Substitutions in a minibinder against a nuclear transport factor 2 family protein

Target, from Pseudomonadota (possibly one domain of the protein): MSPMERMLAEHQCEKLIKRFAVLNDAGEYEQMVEMFAPEGAFARPSAPAELIQGRENILAAFKARPARISRHLISNILVDVTDANNATALSYVLLFTAEAGSNEAKPPYLLGRFRDRLECIDDQWLFVERLGTVDLSVQTII

Starting binder, 79 residues: DRERRREERRGGGGDNFNVELAKEEFKELADSRADLPPDASLPEKFEARRELSEEALDDAAGNPEARDELWSFIQFMNQ

Predicted starting complex, target first:
Amino acid sequence: MSPMERMLAEHQCEKLIKRFAVLNDAGEYEQMVEMFAPEGAFARPSAPAELIQGRENILAAFKARPARISRHLISNILVDVTDANNATALSYVLLFTAEAGSNEAKPPYLLGRFRDRLECIDDQWLFVERLGTVDLSVQTII
Amino acid sequence: DRERRREERRGGGGDNFNVELAKEEFKELADSRADLPPDASLPEKFEARRELSEEALDDAAGNPEARDELWSFIQFMNQ
């Protein structure tokens, strides 16, 4: 795998991770689940042992949330391209939420991680596994 | 049976809303142990959670502290 091909693959995986957060915050869940392979799996950070498998099941999980305003800030994105069609990634996520119609974020504020396995299928990088955990829960920000 | 559970969590209305009972009811749905057929699909289970969330938050409207606590709990459980 050439250095240029590796750089492109890393960029595309990083973009996928960022786009997931943007679509999630926008409530564009139908578009978001297309970022998974058809039988791809997601584990919610709040329930990391509960694997939700398949686009239909993942979509239902996200649609089940009450209306809210959310912002997922993604940082420390590390992509490891293992070959032309396979990558793993680690990313940090900081989450602020508020009730719909409010600009006042409500605790707890969550700091977590995602561990991803990604595959390039038909020239598209897709999540095969996206596994979340909550590392820190912050009740107060001055 | 659903109506009986709703009355228990409401505790006779407003100020008596039982937030701990509402949280436990949500956990039971999450574990697929409550009012669903044993063969309910994951989408059906998640829809039941969504419906409970909306109903319980509406029922808690007369107790803002309980409602805020319930809202934060539900947000976390769906993260």

The site comprised a target helix running through Glu56 to Ala64, strand residues including Leu95, Thr97 and Leu110, and loops bearing Arg44, Ser46, Arg68, Glu99 and Lys106. The binder faced it mainly with its third and fourth helices and C-terminus. All structures and binding changes were computed by a model that scored predicted interfaces; none was measured. Each mutant was made from, and compared with, the best design so far, termed the parent.

W71F with Q79M was predicted to weaken binding and was dropped. In the binder's fourth helix, Phe71 lost the tryptophan's contact with target Thr97 and touched target Arg68. The terminal Met79 kept the backbone hydrogen bonds to target Ser46 and added packing against target Pro45 and Val134. The two effects could not be separated.

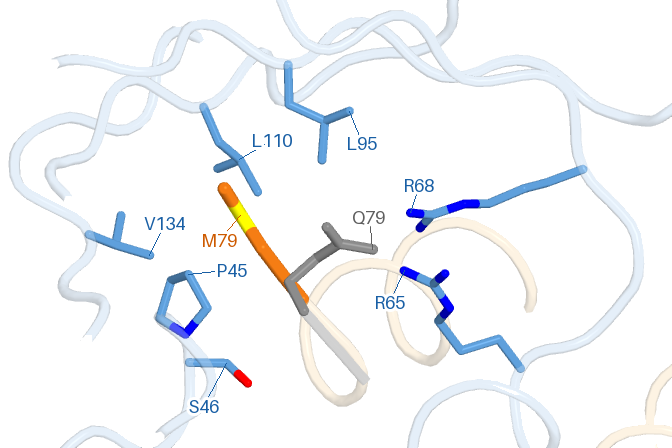
Q79M (old side chain gray, new orange) among target residues in blue, including Pro45, Ser46, Leu95, Leu110 and Val134. The close-ups each come from a single predicted structure, whose polar contacts are dashed; the description keeps to bonds found in a majority of the models.

P43D with F46M was far inferior by the score and was discarded. In the parent's third helix, Pro43 had rested on target Glu56 and Ala60, and Phe46 on target Arg44, Ile52, Ala60, Ala61 and Ala64. The mutant could not be placed reliably. Losing the ring, or putting an acid beside target Glu56, might have been responsible.

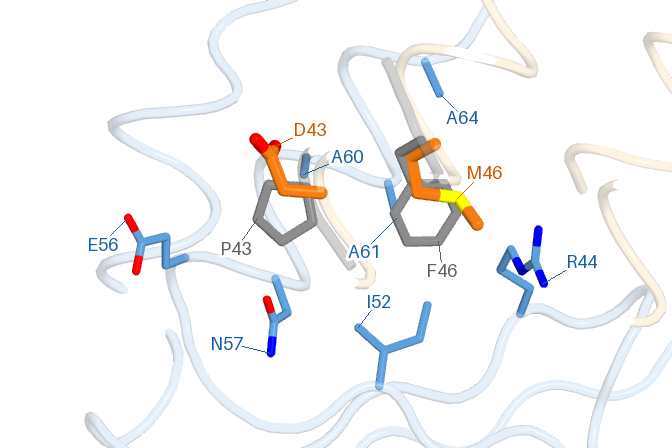
P43D and F46M with target Arg44, Ile52, Glu56, Ala60, Ala61 and Ala64.

Q75E with Q79V strengthened the modelled interaction and became the parent. In the fourth helix, Glu75 turned a hydrogen bond to target Arg68 into a salt bridge and touched target Thr97. Val79 kept the backbone bonds to target Ser46 and the packing on target Leu95 and Leu110, adding target Pro45. Charge pairing and nonpolar packing could both have helped, although binder Leu57 left target Pro66.

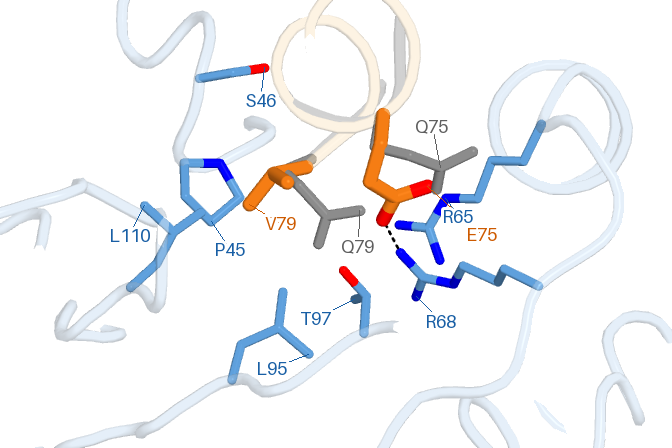
Q75E and Q79V with target Pro45, Ser46, Arg68, Leu95, Thr97 and Leu110.

W71F alone was predicted to bind worse and was not kept. Binder Trp71 had spanned target Ala98, Glu99 and Lys106, whereas phenylalanine reached only Glu99. The larger indole apparently covered this surface better, which may also have counted against the first mutant.

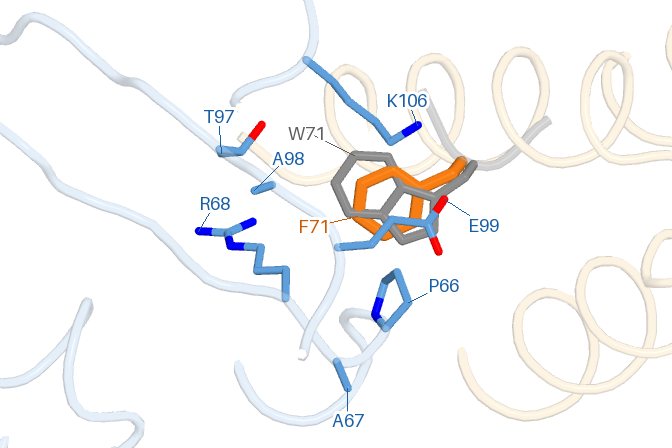
W71F with target Ala98, Glu99 and Lys106.

K45Y was superior by the score and was carried forward. In the third helix, binder Lys45 had no persistent target contact, and the tyrosine only grazed target Glu50. Binder Asp31 no longer lay near that acid, perhaps easing repulsion, and binder Pro43 left target Ala60. The contacts did not clearly explain the gain.

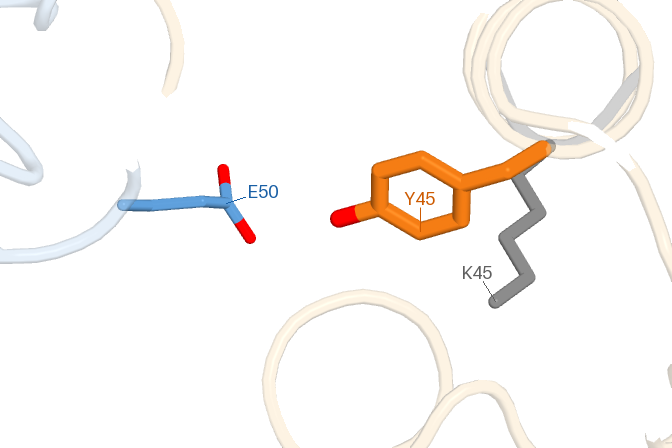
K45Y beside target Glu50.

F46D with R67F was predicted to weaken binding greatly and was set aside. No dependable pose emerged. The pair replaced the binder's Phe46 ring with a charge poorly suited to a largely nonpolar patch, and removed binder Arg67, which had formed a salt bridge from the fourth helix to target Glu99.

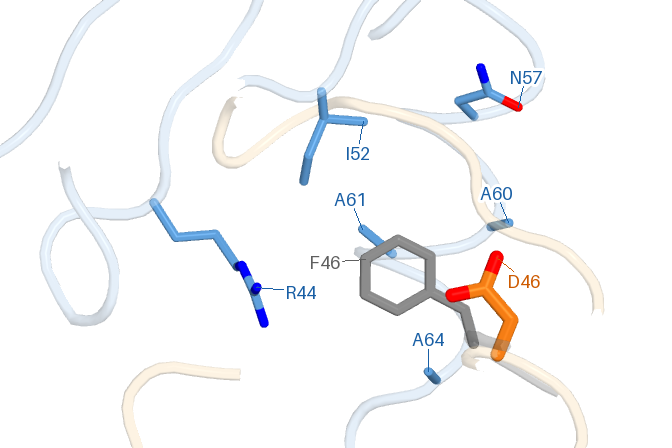
F46D, overlaid on the parent's pose, with target Arg44, Ile52, Ala60, Ala61 and Ala64.

L21A with D68S was predicted to bind better and became the parent. Binder position 21, in the second helix, made no lasting target contact with either residue. In the fourth helix, binder Asp68 had paired with target Lys106 but sat near the like-charged target Glu99. Serine hydrogen-bonded to Lys106 without that repulsion, a plausible benefit, although neither substitution was tested alone.

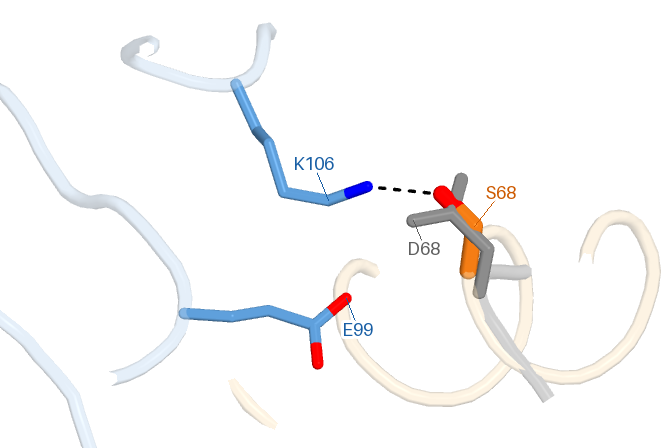
D68S with target Glu99 and Lys106.

With Y45T and R50Y, the modelled interaction became much weaker, and the parent stood. Binder Tyr45 had brushed target Glu50, and binder Arg50, also in the third helix, had lain against target Ala64. The mutant's placement was uncertain, and these modest contacts did not account for so large a loss.

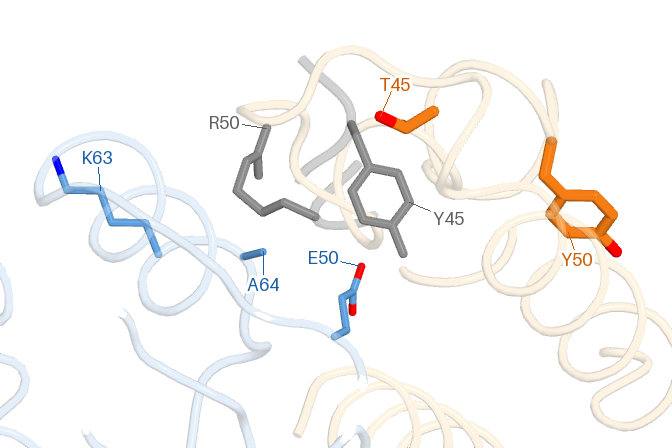
Y45T and R50Y, overlaid on the parent's pose, with target Glu50, Lys63 and Ala64.

F46V alone was far inferior by the score and was rejected. Valine still touched target Ala60 and Ala64 but no longer reached Arg44, Ile52 or Ala61. Farther away, binder Trp71 lost its hydrogen bond to the backbone of target Ala67 and its packing on target Arg68, while binder Phe76 gained contacts. Nonpolar character was evidently insufficient at binder position 46, and the ring's reach probably helped seat the whole binder.

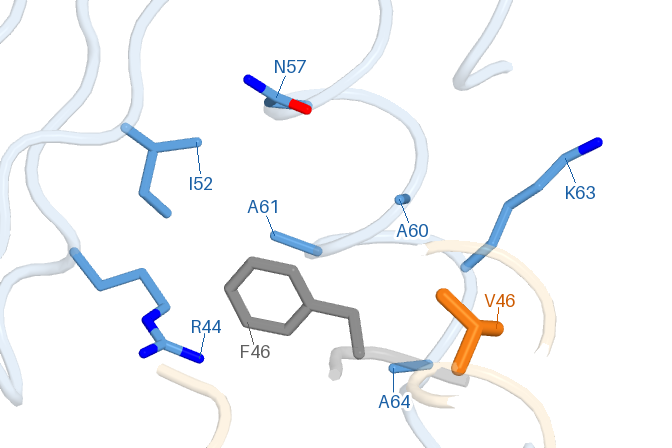
F46V with target Arg44, Ile52, Ala60, Ala61 and Ala64.

R49E with S72R was predicted to weaken binding and was dropped. In the third helix, Glu49 replaced a repulsion from target Arg44 with a salt bridge. In the fourth, Ser72 had skimmed target Lys106 and Pro107, and arginine skimmed only the proline. Binder Arg33 also paired with target Glu50, but binder Phe46 left target Arg44, and binder Trp71 left target Ala67 and Arg68. These losses may have outweighed the new charge pairs.

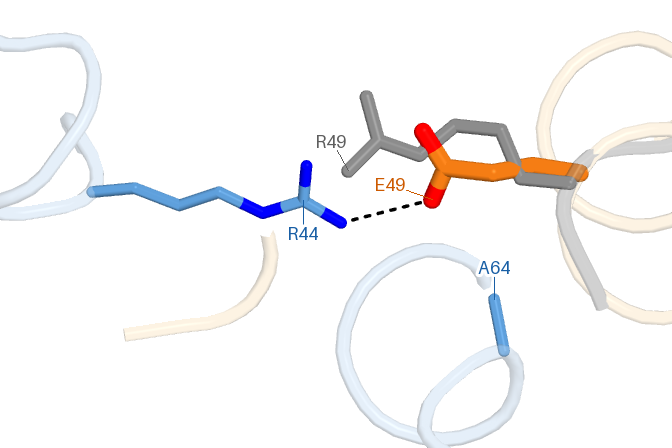
R49E with target Arg44 and Ala64.

For P43M with R67P, predicted binding was much worse, so the parent was retained. Binder Met43 only brushed target Glu56, Asn57 and Ala60, where proline had packed against Glu56. Binder Pro67 gave up the salt bridge to target Glu99 and, lacking a backbone amide hydrogen, may have disturbed the fourth helix. Binder Asn78 in that helix lost its backbone bond to target Arg65.

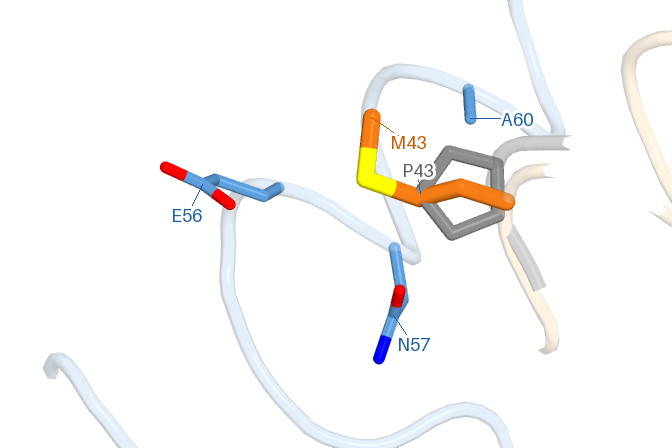
P43M with target Glu56, Asn57 and Ala60.

F46W with N78W weakened the modelled interaction and was not adopted. Binder Trp46 kept most of the phenylalanine's contacts but lost target Ile52. Binder Trp78 extended from target Arg65 to Arg44, Ala61 and Phe62 and formed new hydrogen bonds. Its neighbours shifted, however: binder Glu75, Phe76 and Val79 left target Thr97, Leu110 and Pro45, respectively, despite some new contacts. The added bulk may have displaced a better fit.

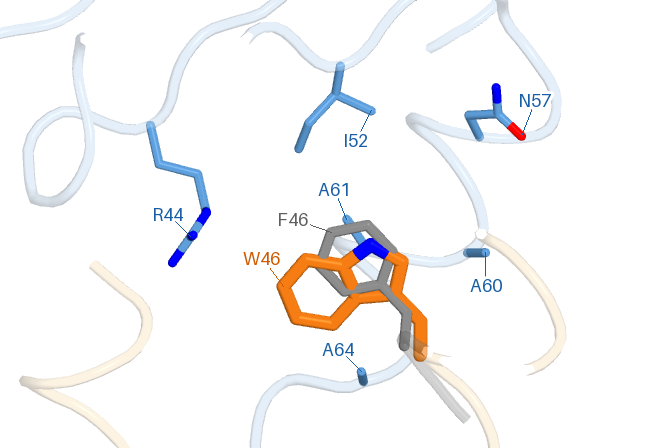
F46W with target Arg44, Ile52, Ala60, Ala61 and Ala64.

S72Y was inferior by the score and was discarded. The binder's tyrosine met target Pro107 and Pro108 only lightly, as serine had met Lys106 and Pro107, and binder Leu57 regained target Pro66. These contacts did not explain the loss, though neither large residue tried here found firm packing.

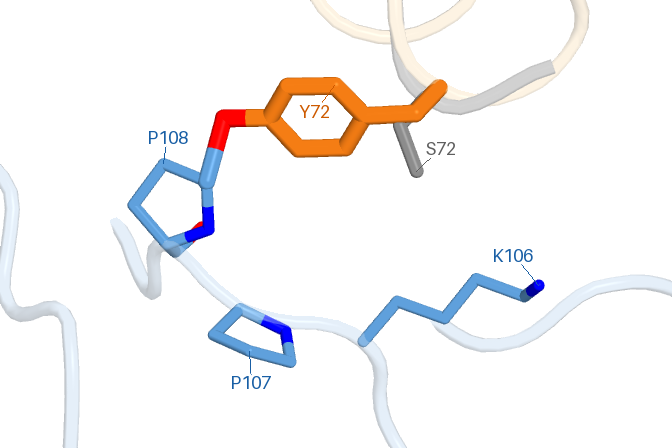
S72Y with target Lys106, Pro107 and Pro108.

R67Y left predicted binding about unchanged, and the parent stayed. Binder Tyr67 packed against target Glu99 in place of the salt bridge. Elsewhere, binder Arg33 paired with target Glu50 while approaching target Arg44, and binder Glu75 left target Thr97. The bridge to Glu99 therefore seemed replaceable, suggesting that its loss alone did not explain the earlier large drops.

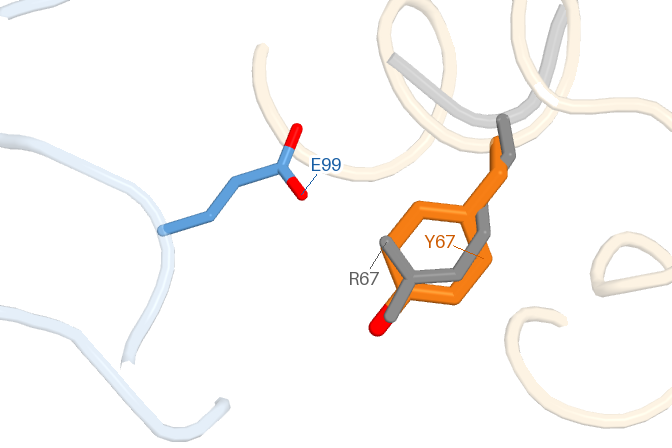
R67Y beside target Glu99.

S68R with E75Q was predicted to bind worse and was dropped. Binder Arg68 traded a hydrogen bond to target Lys106 for a like-charge approach, and binder Gln75 reduced the salt bridge with target Arg68 to a hydrogen bond. Binder Trp71 and Asn78 also lost hydrogen bonds. Both substitutions plausibly made a poorer match to these basic target residues.

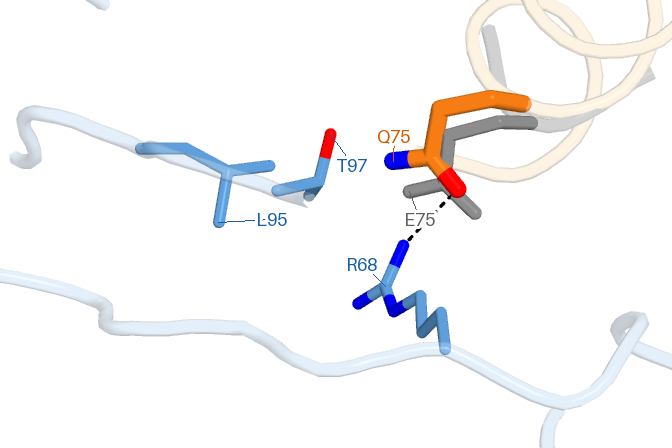
E75Q with target Arg68, Leu95 and Thr97.

F46H with F76P made the modelled interaction far weaker and was not kept. The smaller, more polar binder His46 retained only target Ile52 and Ala61. Binder Pro76 still touched target Leu110 and added Pro108, but could have distorted the end of the fourth helix. Binder Trp71 again left target Ala67 and Arg68. The loss could not be assigned to either substitution alone.

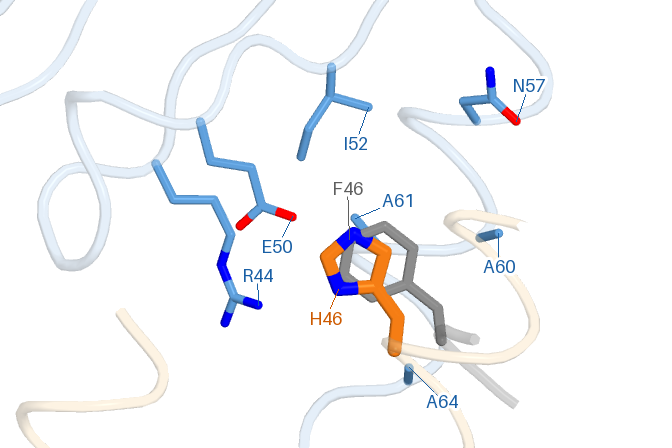
F46H with target Arg44, Ile52, Ala60, Ala61 and Ala64.

The best design combined L21A, K45Y, D68S, Q75E and Q79V. Its interface was confidently modelled, and it was predicted to bind far better than the starting binder.

Final binder: DRERRREERRGGGGDNFNVEAAKEEFKELADSRADLPPDASLPEYFEARRELSEEALDDAAGNPEARSELWSFIEFMNV

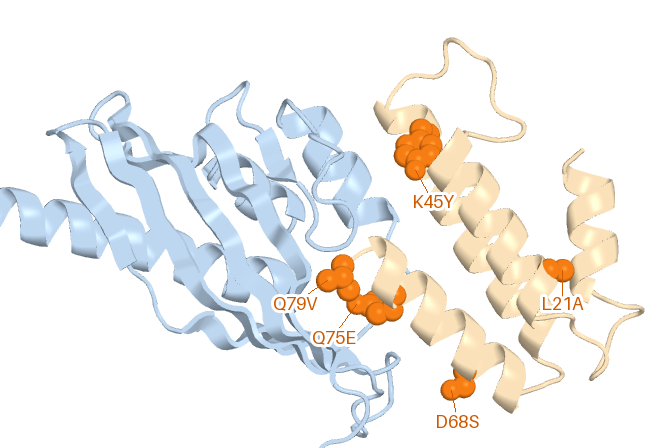
The final complex, with the target pale blue, the binder pale orange and side chains differing from the start as orange spheres.

Overall, the predictions favored two aromatic anchors on the binder: Phe46 against target Arg44, Ile52, Ala60, Ala61 and Ala64, and Trp71 across target Arg68, Ala98, Glu99 and Lys106. Shrinking either was unfavorable on its own. On evidence from paired substitutions, they also favored an acid at binder position 75 facing target Arg68, a small neutral hydrogen-bonding residue at 68 near target Lys106, and a compact nonpolar residue at 79 against target Pro45, Leu95 and Leu110, with the terminal backbone bonded to target Ser46.

On the binder, tyrosine was preferred to lysine at 45, position 67 accepted arginine or tyrosine, and serine fared best at 72. The predictions argued against replacing binder Phe46 and, less certainly, against replacing binder Pro43, adding bulk at 78, putting proline in the fourth helix or placing a positive charge at 68. New salt bridges or extra contacts did not suffice in mutants that also lost established packing.